Mutating a nanobody against a DUF4314 domain-containing protein

The target, a DUF4314 domain-containing protein from a Rhodocyclaceae bacterium: MTDRAVDTRGHAVAVGDRIRILDITPDPDMDEDELEMVRFMIGSECEVDRIDEGGLVWVSMWWSCGDGTATSCAGLSSGQFERV

The starting binder, a nanobody: QVQLAESGGGLVQAGGSLRLSCAASGRAYRLTAMGWFRQAPGKERDFVAGILLRDGETYYADSVKGRFTITRDNYKNTLYLQMDSLKPEDTAVYYCKGERRSANGGLQVFVWGQGTLVTVSS

Predicted starting complex, target first:
Amino acid sequence: MTDRAVDTRGHAVAVGDRIRILDITPDPDMDEDELEMVRFMIGSECEVDRIDEGGLVWVSMWWSCGDGTATSCAGLSSGQFERV
Amino acid sequence: QVQLAESGGGLVQAGGSLRLSCAASGRAYRLTAMGWFRQAPGKERDFVAGILLRDGETYYADSVKGRFTITRDNYKNTLYLQMDSLKPEDTAVYYCKGERRSANGGLQVFVWGQGTLVTVSS
């Protein structure tokens, strides 16, 4: 596990840094709602929640859905985000 | 577009039983797992029971094992929690959770219902 990751330009990031999502790896099994979530998330600024053992930078966004809530989480590789 | 709605909570005497329901609407067939969590006042939300939707494997917290049973009705897209031998310490708001995990580390989605209150009186 590393506590370091780099963004698409090679800038270092750590947990708590703010980043902009540039891309999210597609899953061929995504439905229309998941695709809409991805479209909204791309371009958004998020805080890094954690960096996993494989070096992915994890971010999350909160959504209302009916009377409940949803959280979408994305694991981003270096080419998929930029530090802001 | 998956929405979860819990029902079946209420007031019950210690030693009694309740059955909670969680109705999933929308594209519920996309979920890979579902479960129940509970939150007592002033405490963190704790795992109670879970089920993997592909193969039906179930998991229970030690505190409820043997007393609670999680089941799912695939035709109604409804998750159930049968709670037997209830104790005052089971008093909490019970939340239904659904999740859809991507295999490739892309998008992962976790959905929660609004919760249903269970009160167990002594």

The target site includes an acidic loop around D27, D29 and D31, a helical stretch carrying E34, M37, V38 and M41, and strands bearing W58 and T69 through G75. The binder meets it with CDR1, CDR3 and some framework residues. Numbering runs sequentially along each chain and follows no antibody scheme.

All structures and outcomes here are computed, and none has been checked by experiment. Each variant is made from the template, meaning the best design so far, and compared with it. Mutated positions always belong to the binder.

Variant 1 changes R to S at position 30 and V to P at position 109. R30 forms salt bridges with the target's D29, D31 and E34, and V109 rests on its M37. What verdict describes the predicted effect on binding?

Result: Decline, and a large one. No reliable binding arrangement emerges, and the template stays. Proline may distort the CDR3 stretch that pairs with the target's strand, though the lost charge could also contribute.

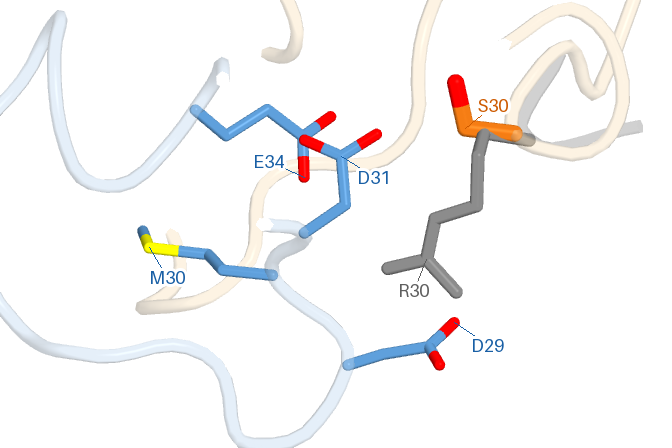
R to S at position 30, overlaid on the template's pose near target D29, D31 and E34, with the old side chain gray, the new one orange and target residues blue. Dashes in these pictures mark polar contacts in a single prediction; a bond that most other predictions lack is treated as absent in the text.

Variant 2 changes only R to M at position 30, replacing the same salt-bridging arginine. True or false: is this predicted to favor binding?

Result: False; it is predicted to disfavor binding. The complex becomes uncertain, and the mutation is dropped. Methionine may be poorly suited to these acidic surroundings.

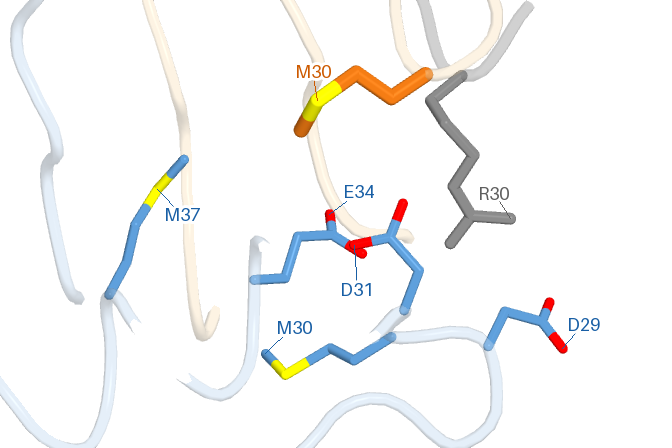
R to M at position 30, with target D29, D31 and E34.

Variant 3 changes R to K at position 100 and Q to I at position 108. R100 pairs with the target's D29 and E34. Q108 lies against target W58 and makes a backbone hydrogen bond with C73. Is the variant predicted to hold on as well as the template?

Result: Yes, and even better in the model, so both mutations are kept. K100 retains the salt bridges and also packs against E34, while I108 preserves its predecessor's contacts. Isoleucine favors strands and may suit the aromatic W58, but either mutation could be responsible.

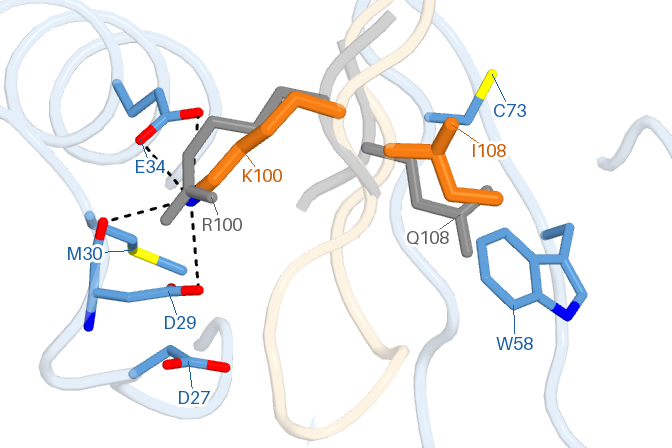
R to K at position 100 and Q to I at position 108, with target D29, E34, W58 and C73.

Variant 4 changes R to S at position 30 and N to S at position 104. R30 now bridges to the target's D31 and E34, and N104 hydrogen-bonds to its P26 backbone and D27. Would this be a predicted upgrade for binding?

Result: No, more of a wash, and the template stays. S104 still bonds to D27, while S30 has no lasting target contact. R30 thus appears dispensable in this setting, which casts more suspicion on the proline in variant 1.

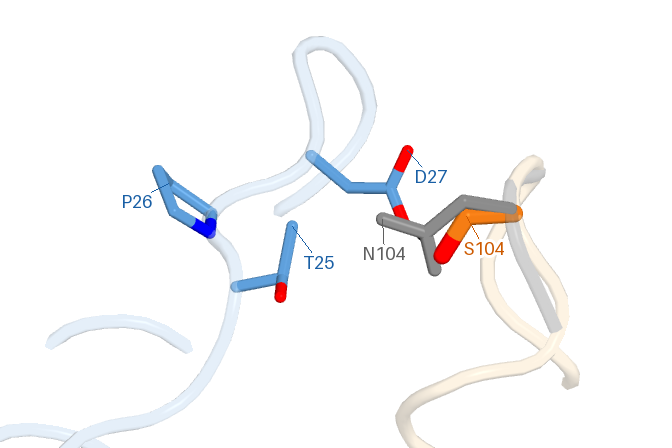
N to S at position 104, with target T25, P26 and D27.

Variant 5 changes R to I at position 30, L to I at position 107 and I to L at position 108. R30 faces the target's acids, L107 touches its M30 and A74, and I108 lies on its W58. What is the predicted consequence for binding?

Result: Decline, a steep one, and nothing is kept. The model cannot place the binder with confidence. Side-chain shape may matter in CDR3, or a greasy residue may be unwelcome at position 30.

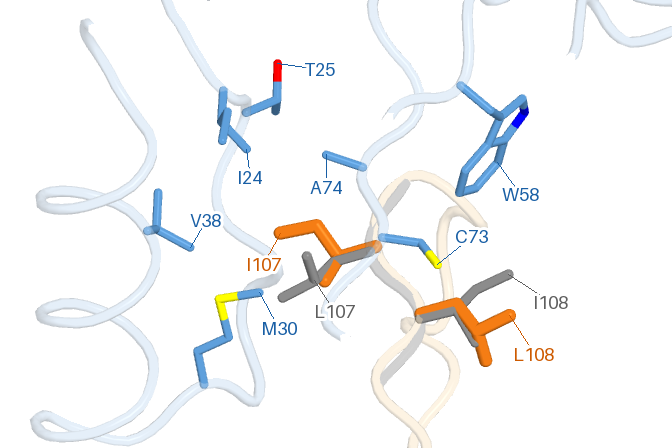
L to I at position 107 and I to L at position 108, with target M30, W58 and A74.

Variant 6 changes L to G at position 107, where leucine contacts the target's M30 and A74. True or false: would the model favor this for binding?

Result: False; predicted binding is far worse, with no dependable pose, and L107 stays. Glycine removes the side chain and loosens the backbone, so this position probably serves as a hydrophobic anchor.

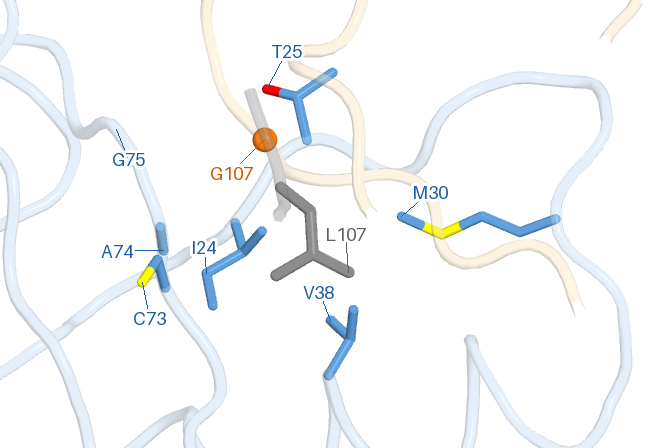
L to G at position 107, with target M30, V38 and A74.

Variant 7 changes R to S at position 27, I to T at position 108 and V to P at position 109. R27 pairs with the target's D31 and D33, I108 touches its W58 and C73, and V109 touches its M37 and S72. Is the predicted hold as good as before?

Result: No, it is modelled as much weaker, and the variant is discarded. No convincing complex forms. Proline is again a suspect, but salt bridges and hydrophobic surface are removed too.

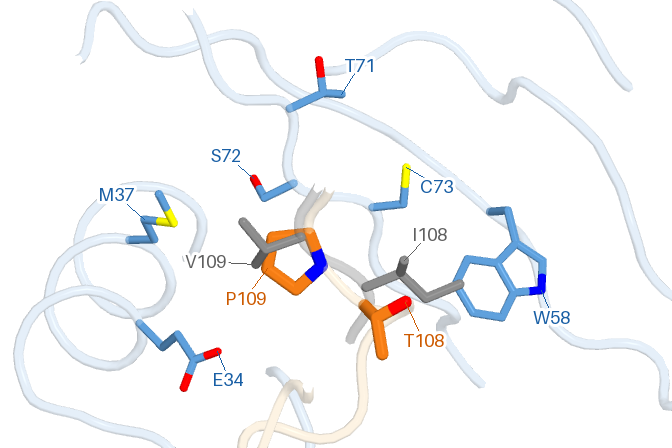
I to T at position 108 and V to P at position 109, overlaid on the template's pose near target M37, W58 and S72.

Variant 8 changes R to E at position 27 and L to Q at position 107. R27 bridges to the target's D31 and D33, and L107 sits against its M30 and A74. Would swapping these in upgrade predicted binding?

Result: No, a large downgrade, so the template stands. The binder's placement is unresolved. Glutamate would face like charges and glutamine would bring a polar group to a nonpolar patch, so either could be costly.

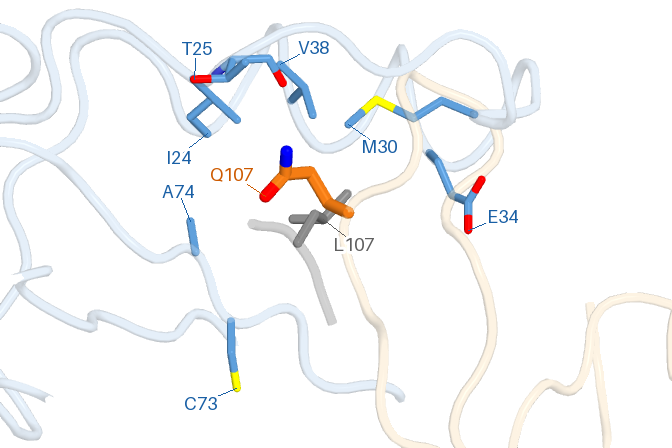
L to Q at position 107, overlaid on the template's pose near target M30, V38 and A74.

Variant 9 changes R to K at position 30, K to H at position 100 and L to V at position 107. R30 and K100 engage the target's D29 and E34, and L107 meets its M30 and A74. Which word sums up the predicted change in binding?

Result: Decline, and none is retained. K30 keeps arginine's salt bridges, but H100 offers only a hydrogen bond to E34, and V107 no longer reaches A74. Reduced charge and a shorter anchor are both plausible causes.

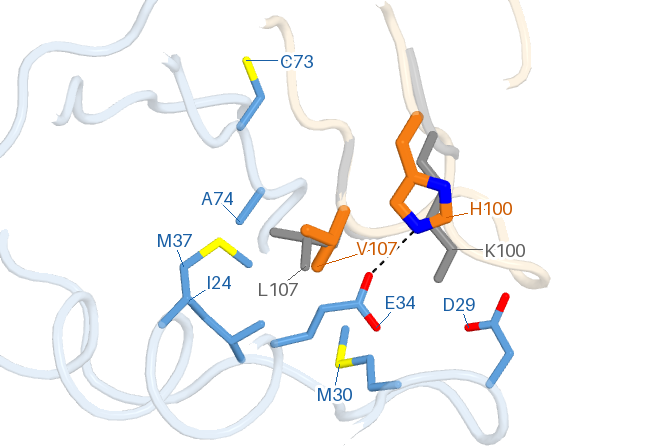
L to V at position 107 and K to H at position 100, with target M30, E34 and A74.

Variant 10 changes L to F at position 107, replacing the leucine that lies against the target's M30 and A74. True or false: is binding predicted to benefit?

Result: True, and F107 joins the template. The ring keeps those contacts and also reaches target E34, V38, M41, S72 and C73. It probably fills the space between helix and strand more completely, outweighing hydrogen bonds lost by the binder's S102 and N104.

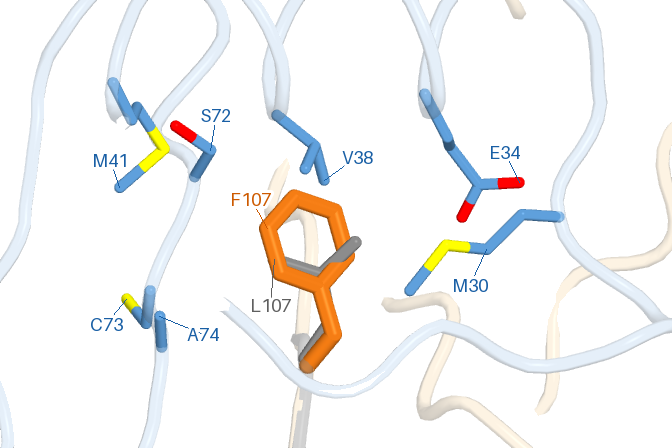
L to F at position 107, with target M30, V38, M41 and A74.

Variant 11 changes Y to F at position 29, K to D at position 100 and N to F at position 104. Y29 has no stable target contact, K100 pairs with the target's D29 and E34, and N104 bonds to its D27. Is the variant expected to hold on as well?

Result: No, it is predicted to hold on less well and is set aside. F29 stays out of contact, and F104 trades a side-chain hydrogen bond for packing on target P28. D100 puts a negative charge beside E34, making repulsion the likeliest explanation.

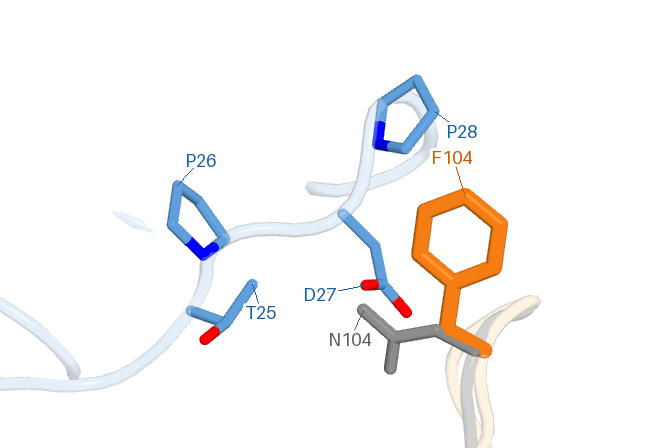
N to F at position 104, with target P26, D27 and P28.

Variant 12 changes V to H at position 109 and F to Y at position 110. V109 touches the target's M37, while F110 packs against its T71 and C73 and pairs with the T71 backbone. Would this be an upgrade in the model?

Result: No, a predicted downgrade, and neither is kept. H109 adds hydrogen bonds to T71 and S72, but Y110 loses C73, and the binder's F107 loses M41 and C73. The new bonds may not repay the disturbed packing.

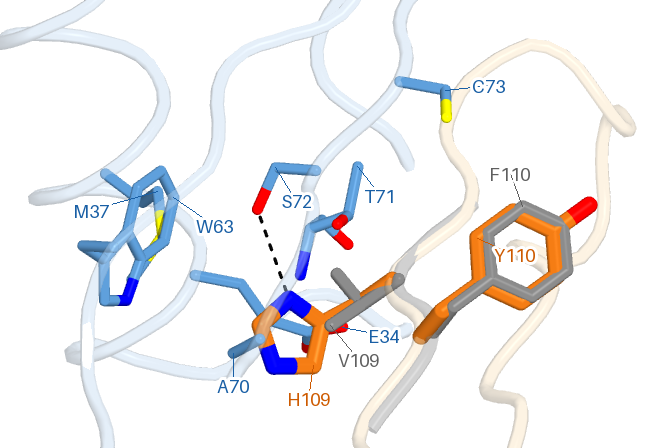
V to H at position 109 and F to Y at position 110, with target M37, T71, S72 and C73.

Variant 13 changes A to S at position 28, Y to R at position 29 and V to H at position 111. A28 and Y29 make no persistent target contact, and V111 only grazes the target's T69 and A70. What verdict describes the predicted effect on binding?

Result: Improvement, and all three enter the template. The new residues are just as peripheral, although the binder's R27 gains a salt bridge to target D33. Added positive charge may suit this acidic site, but the contacts do not establish a cause.

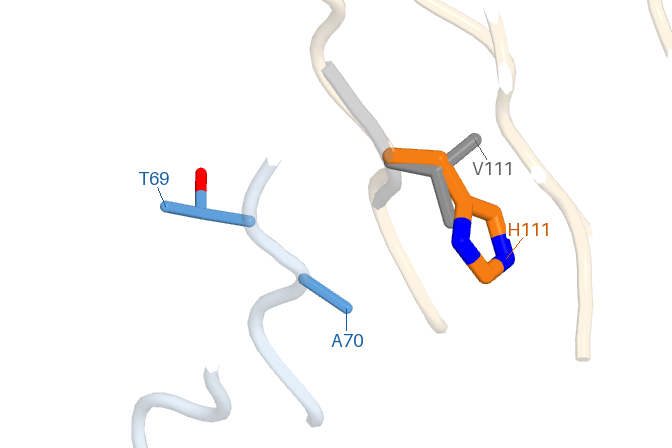
V to H at position 111, with target T69 and A70.

Variant 14 changes S to Y at position 102, F to L at position 107 and F to L at position 110. S102 touches the target's D27, F107 sits between its helix and strand, and F110 contacts its T71 and C73. True or false: would this favor predicted binding?

Result: False; it is expected to disfavor binding, and the template stays. Y102 gains contacts with target M30 and E34, and L110 keeps the old ones, but L107 reaches only M41 and A74. The smaller anchor is a likely cost, consistent with variant 10.

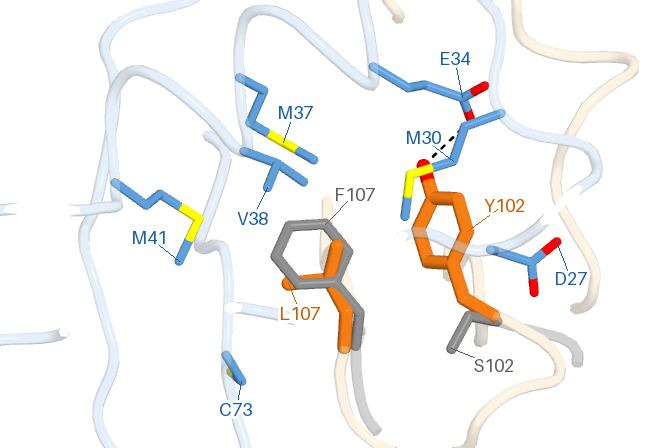
F to L at position 107 and S to Y at position 102, with target D27, M30, E34 and M41.

Variant 15 changes F to L at position 107 and V to W at position 109. F107 spans the target's M30, V38, M41 and A74, and V109 touches its M37 and S72. Does the modelled hold remain as good?

Result: No, it is predicted to be far weaker, and both are rejected. The model settles on no trustworthy pose. Earlier designs dock with L107, which suggests that bulky tryptophan crowds position 109.

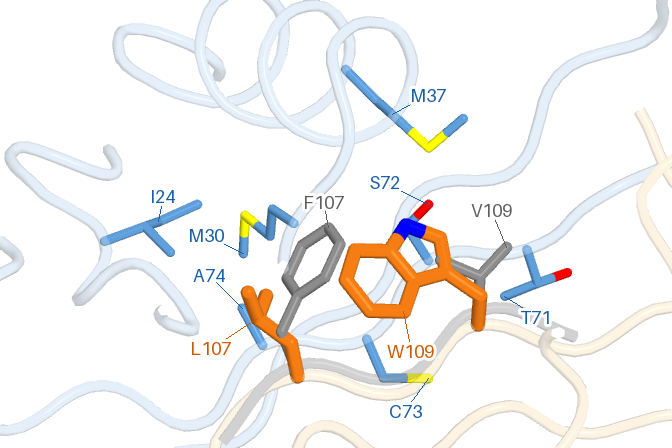
F to L at position 107 and V to W at position 109, with target M30, M37 and S72.

Variant 16 changes R to L at position 29 and G to R at position 105. R29 has no regular target contact, and G105 just brushes the target's W58. Would these upgrade predicted binding?

Result: Yes, an upgrade, and both are carried forward. Neither new residue engages the target more than before. Elsewhere, the binder's Q1 gains contacts with target D33 and C65, and its R27 bridges to E36, while its K100 loses the E34 salt bridge. These shifts leave the cause unclear.

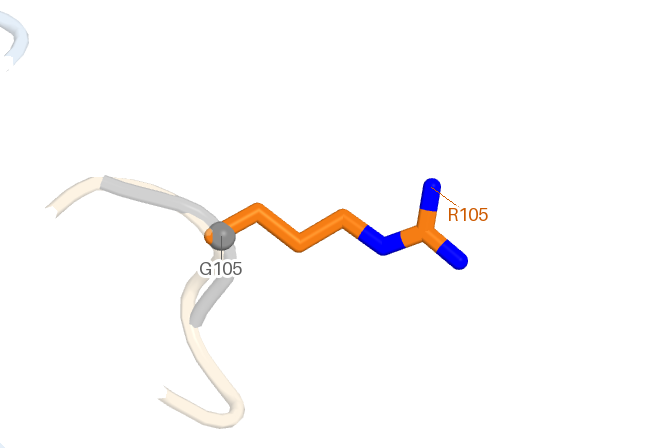
G to R at position 105, with no target residue close enough to be drawn.

Variant 17 changes F to V at position 110. F110 pairs with the target's T71 backbone and packs against its C73. How does predicted binding respond?

Result: Decline, so F110 stays. Valine keeps the backbone bond but loses C73, suggesting that side-chain reach matters here alongside strand pairing.

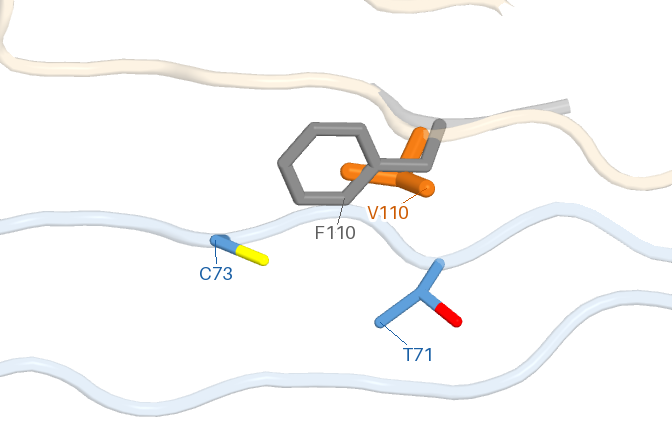
F to V at position 110, with target T71 and C73.

The best design overall is variant 16, predicted to bind far better than the start, with a confidently modelled interface. It carries the new residues S28, L29, K100, R105, F107, I108 and H111.

Its sequence: QVQLAESGGGLVQAGGSLRLSCAASGRSLRLTAMGWFRQAPGKERDFVAGILLRDGETYYADSVKGRFTITRDNYKNTLYLQMDSLKPEDTAVYYCKGEKRSANRGFIVFHWGQGTLVTVSS

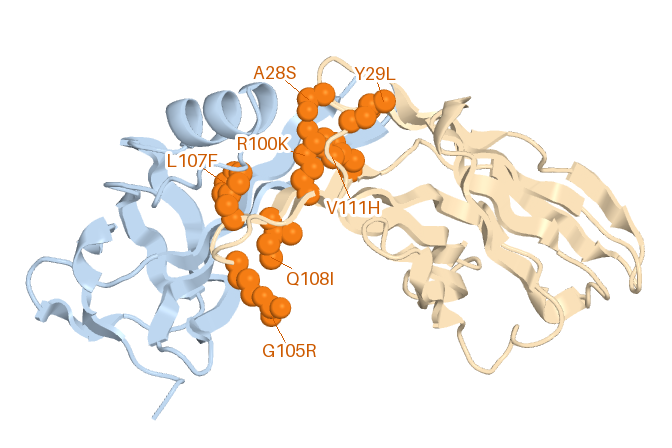
The whole final complex, with the target pale blue, the binder pale orange and the side chains that differ from the start as orange spheres.

The predictions favor a binder that extends the target's sheet, with the backbones of binder positions 108, 110 and 112 pairing with target C73, T71 and T69. Along this stretch, isoleucine suits position 108 against W58, compact valine suits 109 against M37, and phenylalanine suits 110 against C73. The clearest preference is for phenylalanine at binder position 107, filling the largely hydrophobic space lined by target M30, V38, M41 and A74.

Around the target's acidic loop and helix, the predictions favor positive side chains at binder positions 27 and 100 and a hydrogen-bonding one at 104, although these are only tested alongside other mutations. Arginine fits binder position 30, but serine appears tolerable there in one setting.

They disfavor glycine at 107 and valine at 110. On evidence from combined mutations, they also argue against polar or smaller residues at 107, proline or bulky rings at 109, greasy residues at 30, and negative charges facing the target's acids.